# Side-chain swaps in a minibinder against a Gimesia DMP19 domain protein

The target was the DNA mimic protein DMP19 C-terminal domain-containing protein from Gimesia.

Target sequence: MKYDEYWDTLVNRVYQQNEILTGVEETFYRFACIYGENMVDGIQSYFERRIQEYPKDLAALQEHGFSKIAETLQEAKTILFGQVEITSELVDQIFDEMYEDESLSDRIDQELSSTYDALIFELEVLYDFNIKLGVENELFTE

Starting binder sequence: GELLERIERAIEQFELRVERIAERRERIFALLEREVGLSEEERRFFEKQQEYHDQIDRDKLERKLARIVEDYLEENR

Structure prediction before any mutation:
Amino acid sequence: MKYDEYWDTLVNRVYQQNEILTGVEETFYRFACIYGENMVDGIQSYFERRIQEYPKDLAALQEHGFSKIAETLQEAKTILFGQVEITSELVDQIFDEMYEDESLSDRIDQELSSTYDALIFELEVLYDFNIKLGVENELFTE
Amino acid sequence: GELLERIERAIEQFELRVERIAERRERIFALLEREVGLSEEERRFFEKQQEYHDQIDRDKLERKLARIVEDYLEENR
Repeated sequence: MKYDEYWDTLVNRVYQQNEILTGVEETFYRFACIYGENMVDGIQSYFERRIQEYPKDLAALQEHGFSKIAETLQEAKTILFGQVEITSELVDQIFDEMYEDESLSDRIDQELSSTYDALIFELEVLYDFNIKLGVENELFTE
Repeated sequence: GELLERIERAIEQFELRVERIAERRERIFALLEREVGLSEEERRFFEKQQEYHDQIDRDKLERKLARIVEDYLEENR
């Protein structure tokens, strides 16, 4: 099975079938989500869609030697929400404000710009690690 | 009525969100092509992720609309 096909099946298993992943599949899925949420729609979208997973994402990144990604996400969190603990209510409030106020949204995009520039190179390393992880554990073939 | 107004506001907010994300995707894609250069595999992954993100967002809207209806019915019971 090729990577594309495996990813389609994995997303369906988790999102549509509510499967709880374990072991290497859980790690692979988590890193693919971290990569995809940040790389496709930007850091803001990562926090908007994936706030519930943020603490576990940080822990997994640190455990696997991706501390720079974890630090960059923490920096982005501070830019978006300040030094406070993130709750779903705070996330909803901030994003409702941003969608209603284009100048606020543009300012936040500008404040995140250098953080995102640093992040994209580290995320490419994460992507390469994740592909290697999948192939080594026979989840898919390149 | 009030129910319709709540539903319309939720849909309008969702449509603004869709527009903002589409604009960001274009800027990010251009940045990634310039600074990193995407492989064919990464491009296919991105296309699939966009589809999944869009589905997640639509499902969230559906749940929000259902919540609006439930709240209205409870308030007017």

All structures and binding outcomes were computed predictions, not measurements.

## 1. Q13E + E41A + E42A + Y52W

With Q13E + E41A + E42A + Y52W, the binder was predicted to bind less readily than the starting design. Binder Gln13 had hydrogen-bonded to target Asp96, whereas Glu13 placed a negative charge near target Asp96 and Glu100. Ala42 gave up contacts with target Tyr35 and Tyr127. These costs may have outweighed the wider reach of binder Trp52, which added target Asp8, Asn12, Tyr15 and Gln16 to its partners.

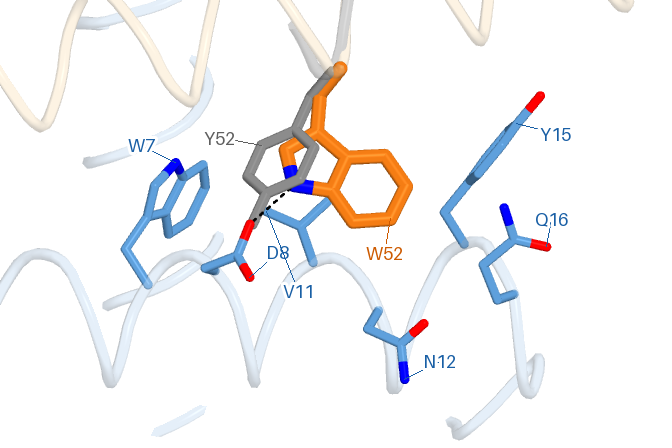
Y52W, with the old side chain in gray, the new one in orange, and target Asp8, Val11, Asn12, Tyr15 and Gln16 in blue. Dashes in these pictures mark polar contacts in a single prediction; the text counts only contacts that most of the models share.

## 2. R24M + Q55T

Mutant R24M + Q55T showed diminished predicted binding. In the first helix, binder Arg24 had hydrogen-bonded to target Ser45 and the Asp41 backbone. Methionine, whose side chain cannot donate such bonds, only rested against Asp41. In the second helix, the shorter Thr55 scarcely reached target Tyr15, so either swap could have contributed.

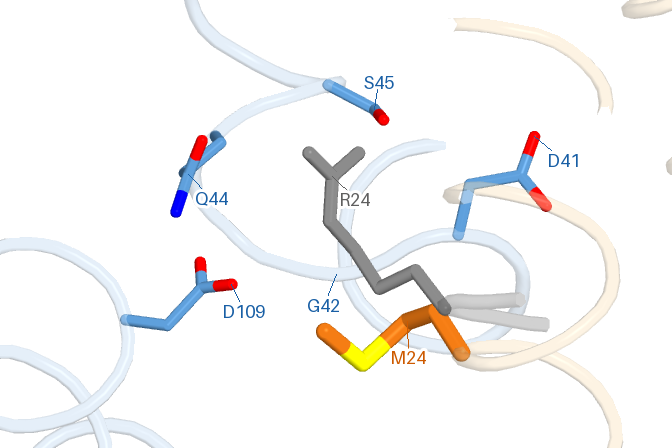
R24M beside target Asp41, Gln44 and Ser45.

## 3. R25N + D59N

R25N + D59N gave what was expected to be a far worse binder. Binder Asn25 formed hydrogen bonds to target Asp41 and the Val40 backbone, but these replaced a salt bridge to Asp41, probably a poor exchange on an acidic surface. Asn59 still hydrogen-bonded to target Tyr15 but no longer packed against it. Elsewhere, binder Gln49 lost its hold on target Trp7.

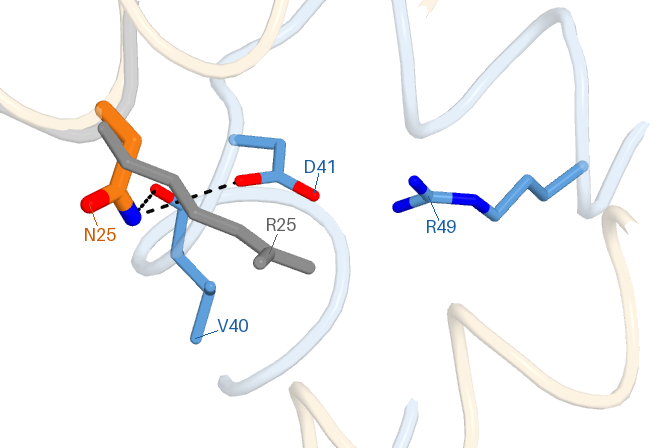
R25N near target Val40, Asp41 and Arg49.

## 4. E35D + Q49R

Our model estimated that E35D + Q49R greatly diminished binding. Binder Gln49 had packed against and hydrogen-bonded to target Trp7. The arginine left that ring and formed a salt bridge with target Glu37, while binder Asp35 settled against target Phe121. The new charge pair apparently did not repay the losses, which included the bond from binder Arg24 to target Ser45.

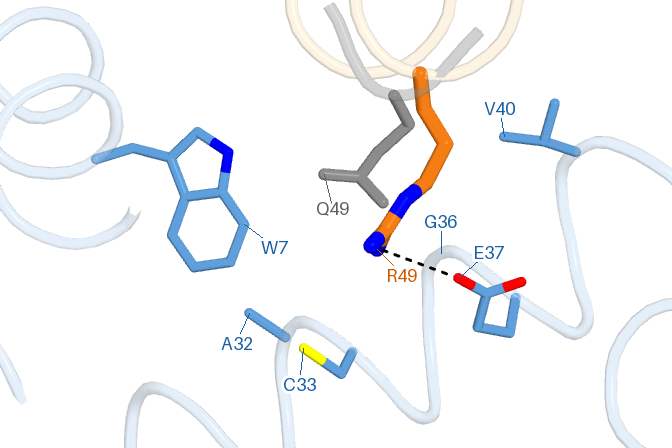
Q49R among target Trp7, Gly36, Glu37 and Val40.

## 5. Q13V + L32R + E35Q + Q50R

When Q13V + L32R + E35Q + Q50R was introduced, predicted binding stayed about the same, and the starting design was retained. Binder Arg32 preserved the leucine's packing against target Met39 and Ile120, presumably through its aliphatic stem, and added polar bonds to target Tyr35 and Glu124. Against this, Val13 lost the hydrogen bond to target Asp96 and Arg50 only grazed target Val40. Gains and losses may have cancelled.

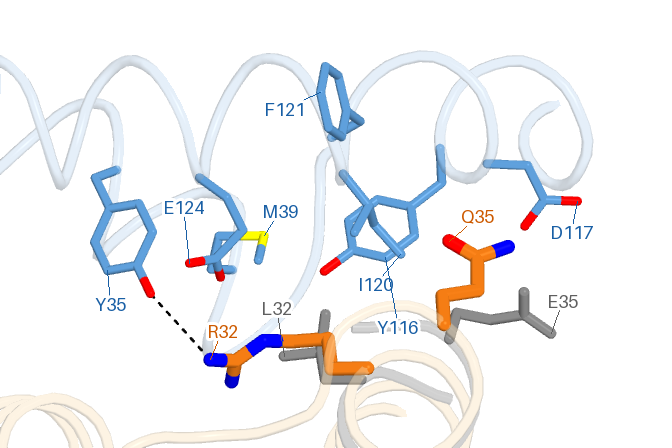
L32R + E35Q with target Tyr35, Met39, Asp117, Ile120 and Glu124.

## 6. R24K + D59L

Carrying R24K + D59L, the binder was predicted to bind much less readily. Binder Lys24 kept the positive charge but paired with target Asp109, abandoning target Asp41, Gln44 and Ser45. Leu59 lost target Tyr15. Together with R24M, this suggested that the branched hydrogen-bonding group of arginine mattered at position 24, although neither swap was tested alone.

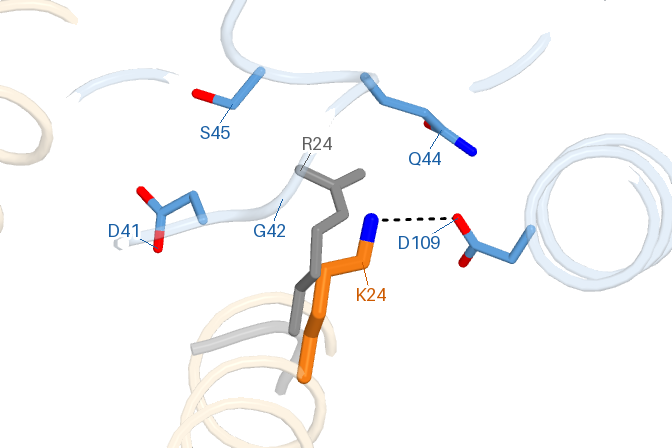
R24K with target Asp41, Gln44, Ser45 and Asp109.

## 7. I21V + I28T + L31I + Q49H

In mutant I21V + I28T + L31I + Q49H, modelled binding was sharply diminished. Binder Thr28 kept target Tyr116 but exchanged Asp41 for Met39, and Ile31 lost target Ile120. His49 still lay against target Trp7, without the hydrogen bond. Thinner hydrophobic packing along the first helix was one plausible cause.

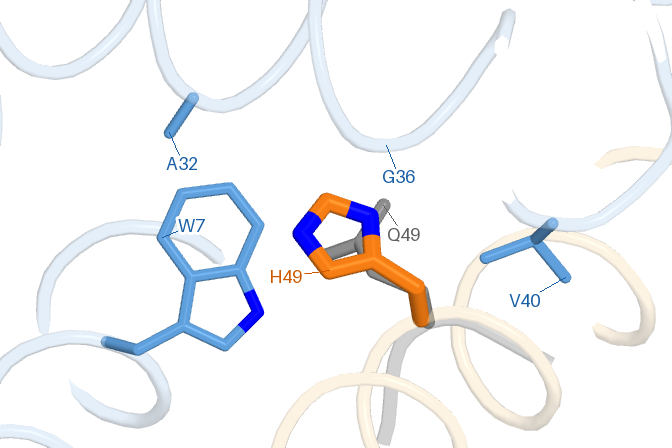
Q49H beside target Trp7, Ala32, Gly36 and Val40.

## 8. V36L + E41Q

V36L + E41Q yielded a predicted better binder, which became the best design so far. Binder Leu36 met the same target residues as valine had (Ile120, Phe121 and Glu124), and its extra carbon may have covered this largely nonpolar patch more fully. Glu41 had only brushed target Tyr127, whereas neutral Gln41 hydrogen-bonded to it and packed against target Tyr3. Both swaps were carried forward, their separate shares unknown.

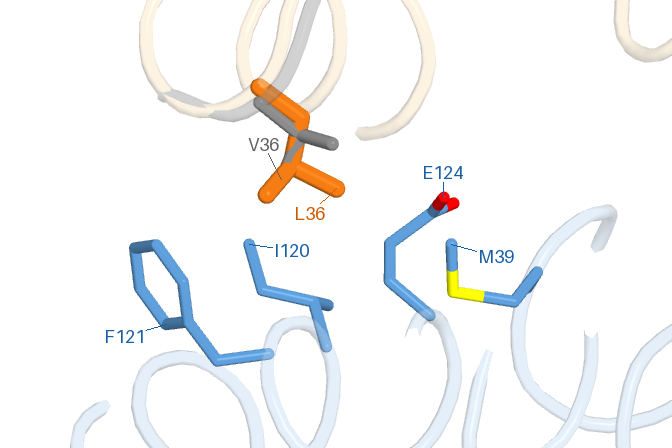
V36L with target Met39, Ile120, Phe121 and Glu124.

## 9. I56F + D59A

Our model estimated that I56F + D59A left binding about level with the best design so far, and the swaps were not kept. Binder Phe56 lay against target Arg49 instead of Tyr15, and Ala59 lost the hydrogen bond to target Tyr15. That bond therefore seemed dispensable, at least alongside Phe56, which cautioned against blaming position 59 for the earlier declines.

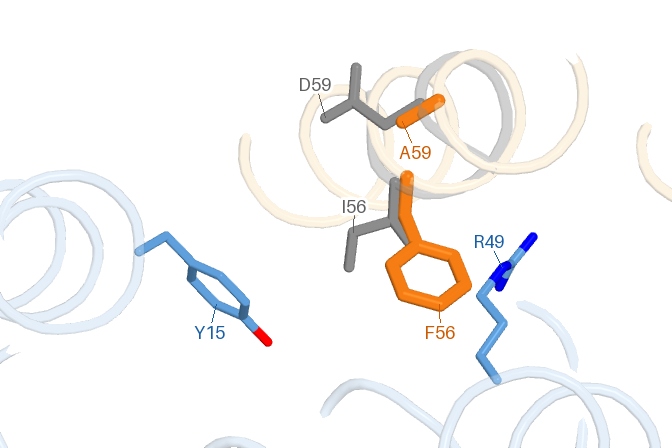
I56F + D59A near target Tyr15 and Arg49.

## 10. R17Y + E35K + Q49G + D59M

When R17Y + E35K + Q49G + D59M was made, computed binding went down steeply. Binder Tyr17 stayed against target Tyr99 but reduced the salt bridge with target Glu48 to a hydrogen bond. Gly49, lacking a side chain, lost target Trp7, and Met59 found no lasting partner. The losses at positions 17 and 49 were the likelier causes, since Lys35 gained packing against target Ile120 and Phe121.

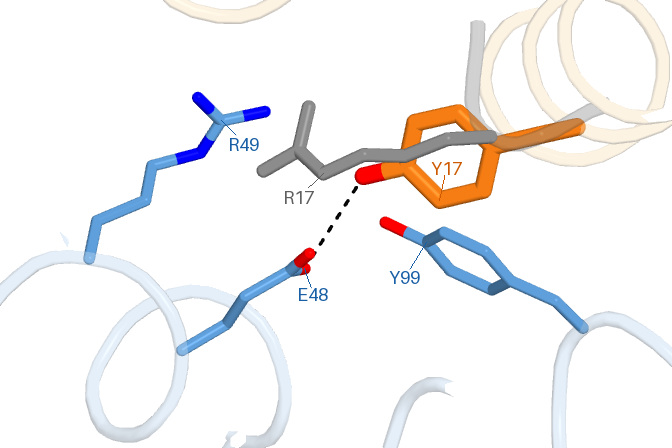
R17Y beside target Glu48, Arg49 and Tyr99.

## 11. I21F + R25K

With I21F + R25K, the binder was expected to bind far less readily. Binder Ile21 had packed against target Asp41, and Arg25 had formed a salt bridge with the same residue. The mutant could not be placed reliably on the target, so its contacts offered no explanation. Crowding by phenylalanine and the shorter reach of lysine remained conjectures.

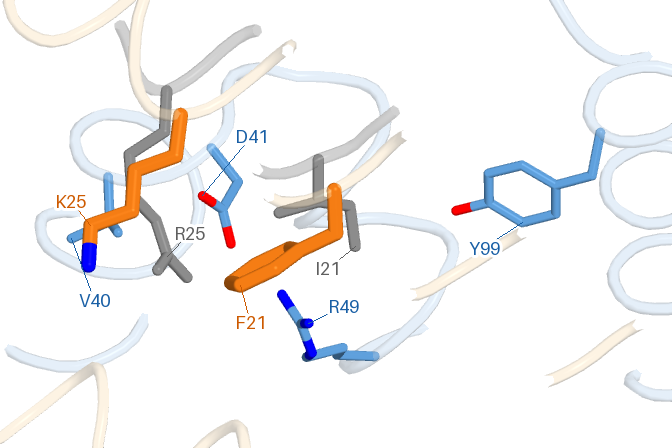
I21F + R25K with target Val40, Asp41, Arg49 and Tyr99.

## 12. R27N + I28H + L32F + E35R

Mutant R27N + I28H + L32F + E35R had greatly diminished predicted binding. Binder Asn27 lost the salt bridge to target Asp109, and the more polar His28 kept target Tyr116 but not Asp41. Phe32 had the same partners as leucine. A new salt bridge from binder Arg35 to target Asp117 apparently could not compensate for the disturbance earlier in the helix.

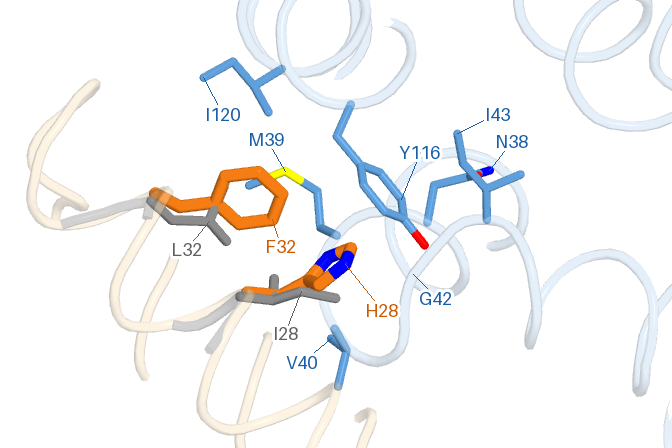
I28H + L32F among target Met39, Val40, Tyr116 and Ile120.

## 13. E42Q + F45I + Q49M + Y52F

E42Q + F45I + Q49M + Y52F was predicted to make a better binder, and all four swaps entered the best design so far. Binder Gln42 replaced a like-charge approach to target Glu124 with a hydrogen bond while keeping target Tyr35 and Tyr127. Met49 gave up the hydrogen bond to target Trp7 but packed across Trp7, Ala32, Gly36 and Val40, a nonpolar surface suited to a flexible hydrophobic chain.

Binder Ile45 kept target Tyr3 and Trp7, gained Asp4 and released Tyr35 and Gly36. Phe52 lost a hydrogen bond to target Tyr29 and gained packing against Trp7. Relief of repulsion and a more hydrophobic setting for Trp7 may both have helped, but no swap was isolated.

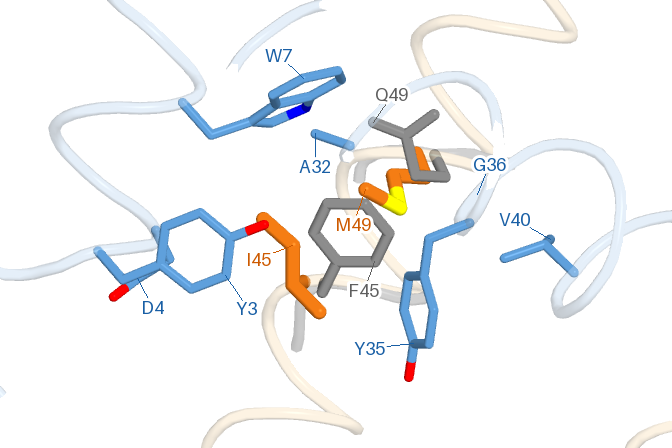
Q49M + F45I with target Tyr3, Trp7, Ala32, Gly36 and Val40.

## 14. R20Q + I28K + Q42N + M49I

Our model estimated that R20Q + I28K + Q42N + M49I severely diminished binding. No dependable arrangement of the complex emerged, leaving the cause unresolved. The swaps removed a binder charge near target Glu102, added one where Ile28 had met target Tyr116, shortened the amide that had reached target Tyr35 and Glu124, and replaced the methionine beside target Trp7 with a branched residue.

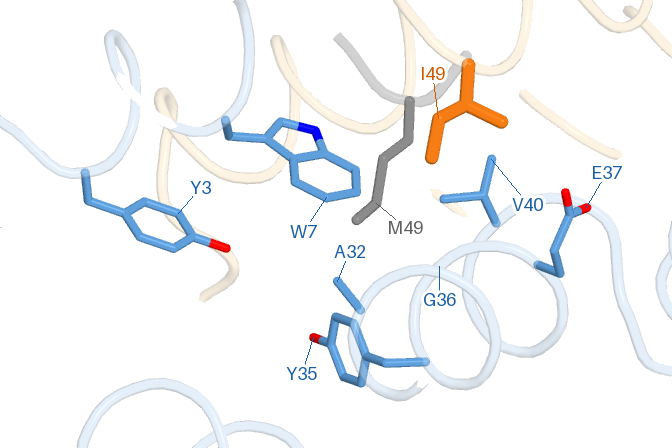
M49I near target Trp7, Ala32, Gly36 and Val40.

## 15. R25K + F46A

When R25K + F46A was introduced, predicted binding fell markedly. Binder Lys25 packed against target Val40 and Asp41 but lacked arginine's salt bridge. Phe46 had covered target Tyr35, Met39 and Val40, whereas alanine made only glancing contact with Val40. Both losses probably mattered, even though binder Arg24 took up a salt bridge to target Asp41.

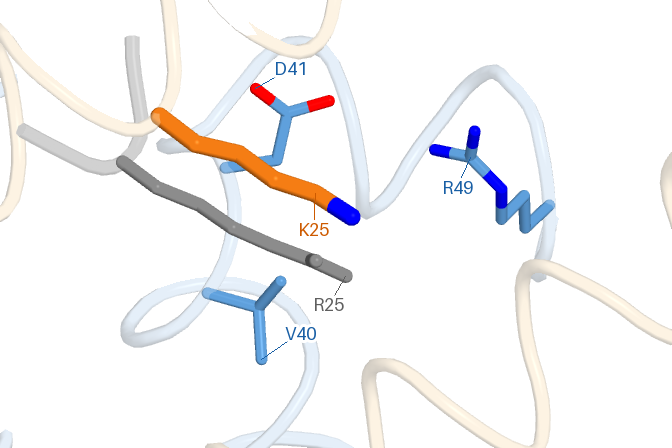
R25K beside target Val40, Asp41 and Arg49.

## 16. R17N + L32M

Bearing R17N + L32M, the binder was predicted to bind less readily. Binder Asn17 contacted target Tyr99 but, being neutral, could not keep the salt bridge to target Glu48. Met32 retained target Met39 and lost Ile120. As with R17Y, the result was consistent with a useful positive charge at position 17, though the lost packing may also have contributed.

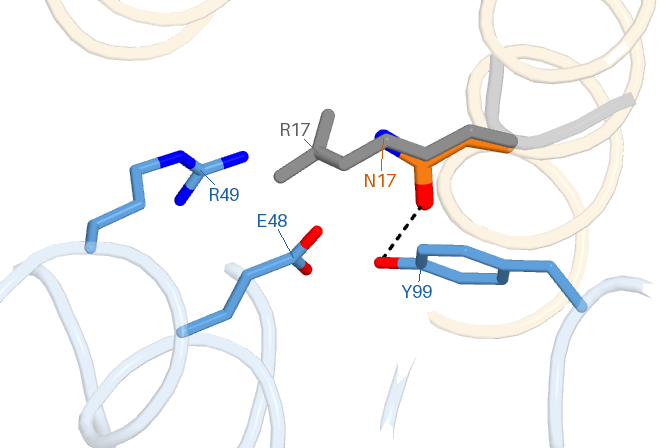
R17N with target Glu48, Arg49 and Tyr99.

## Final design and preferences of the target

The overall best was mutant 13, which carried V36L + E41Q + E42Q + F45I + Q49M + Y52F and was predicted to bind far better than the starting design. Its interface was modelled with confidence.

Final binder sequence: GELLERIERAIEQFELRVERIAERRERIFALLERELGLSEQQRRIFEKMQEFHDQIDRDKLERKLARIVEDYLEENR

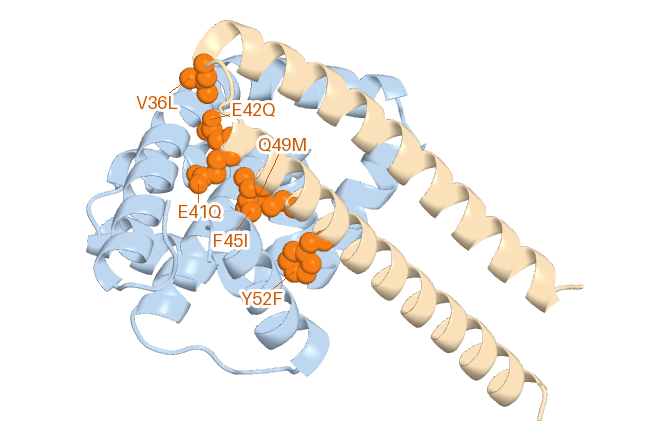
The whole final complex, with the target in pale blue, the binder in pale orange and side chains that differ from the start as orange spheres.

Because every mutant combined swaps, preferences at single positions remained inferences. On the binder's first helix, the predictions favored arginines facing acidic and polar target groups: Arg17 at Glu48, Arg24 at Ser45 and the Asp41 backbone, Arg25 at Asp41, and Arg27 at Asp109. Further along, they favored aliphatic side chains at binder positions 28, 31, 32 and 36 over target Met39, Tyr116, Ile120 and Phe121, although Arg32 was tolerated in a mutant that preserved this packing.

On the second helix, they favored neutral glutamines at binder positions 41 and 42, near target Tyr127 and Glu124. Hydrophobic binder residues Ile45, Met49 and Phe52 surrounded target Trp7, and binder Phe46 covered target Tyr35, Met39 and Val40.

The predictions argued against replacing those four arginines, even with lysine at 24 or 25, and against acidic binder residues beside target carboxylates. They also disfavored polar residues at binder position 28, alanine at 46, and arginine, histidine, glycine or isoleucine at 49.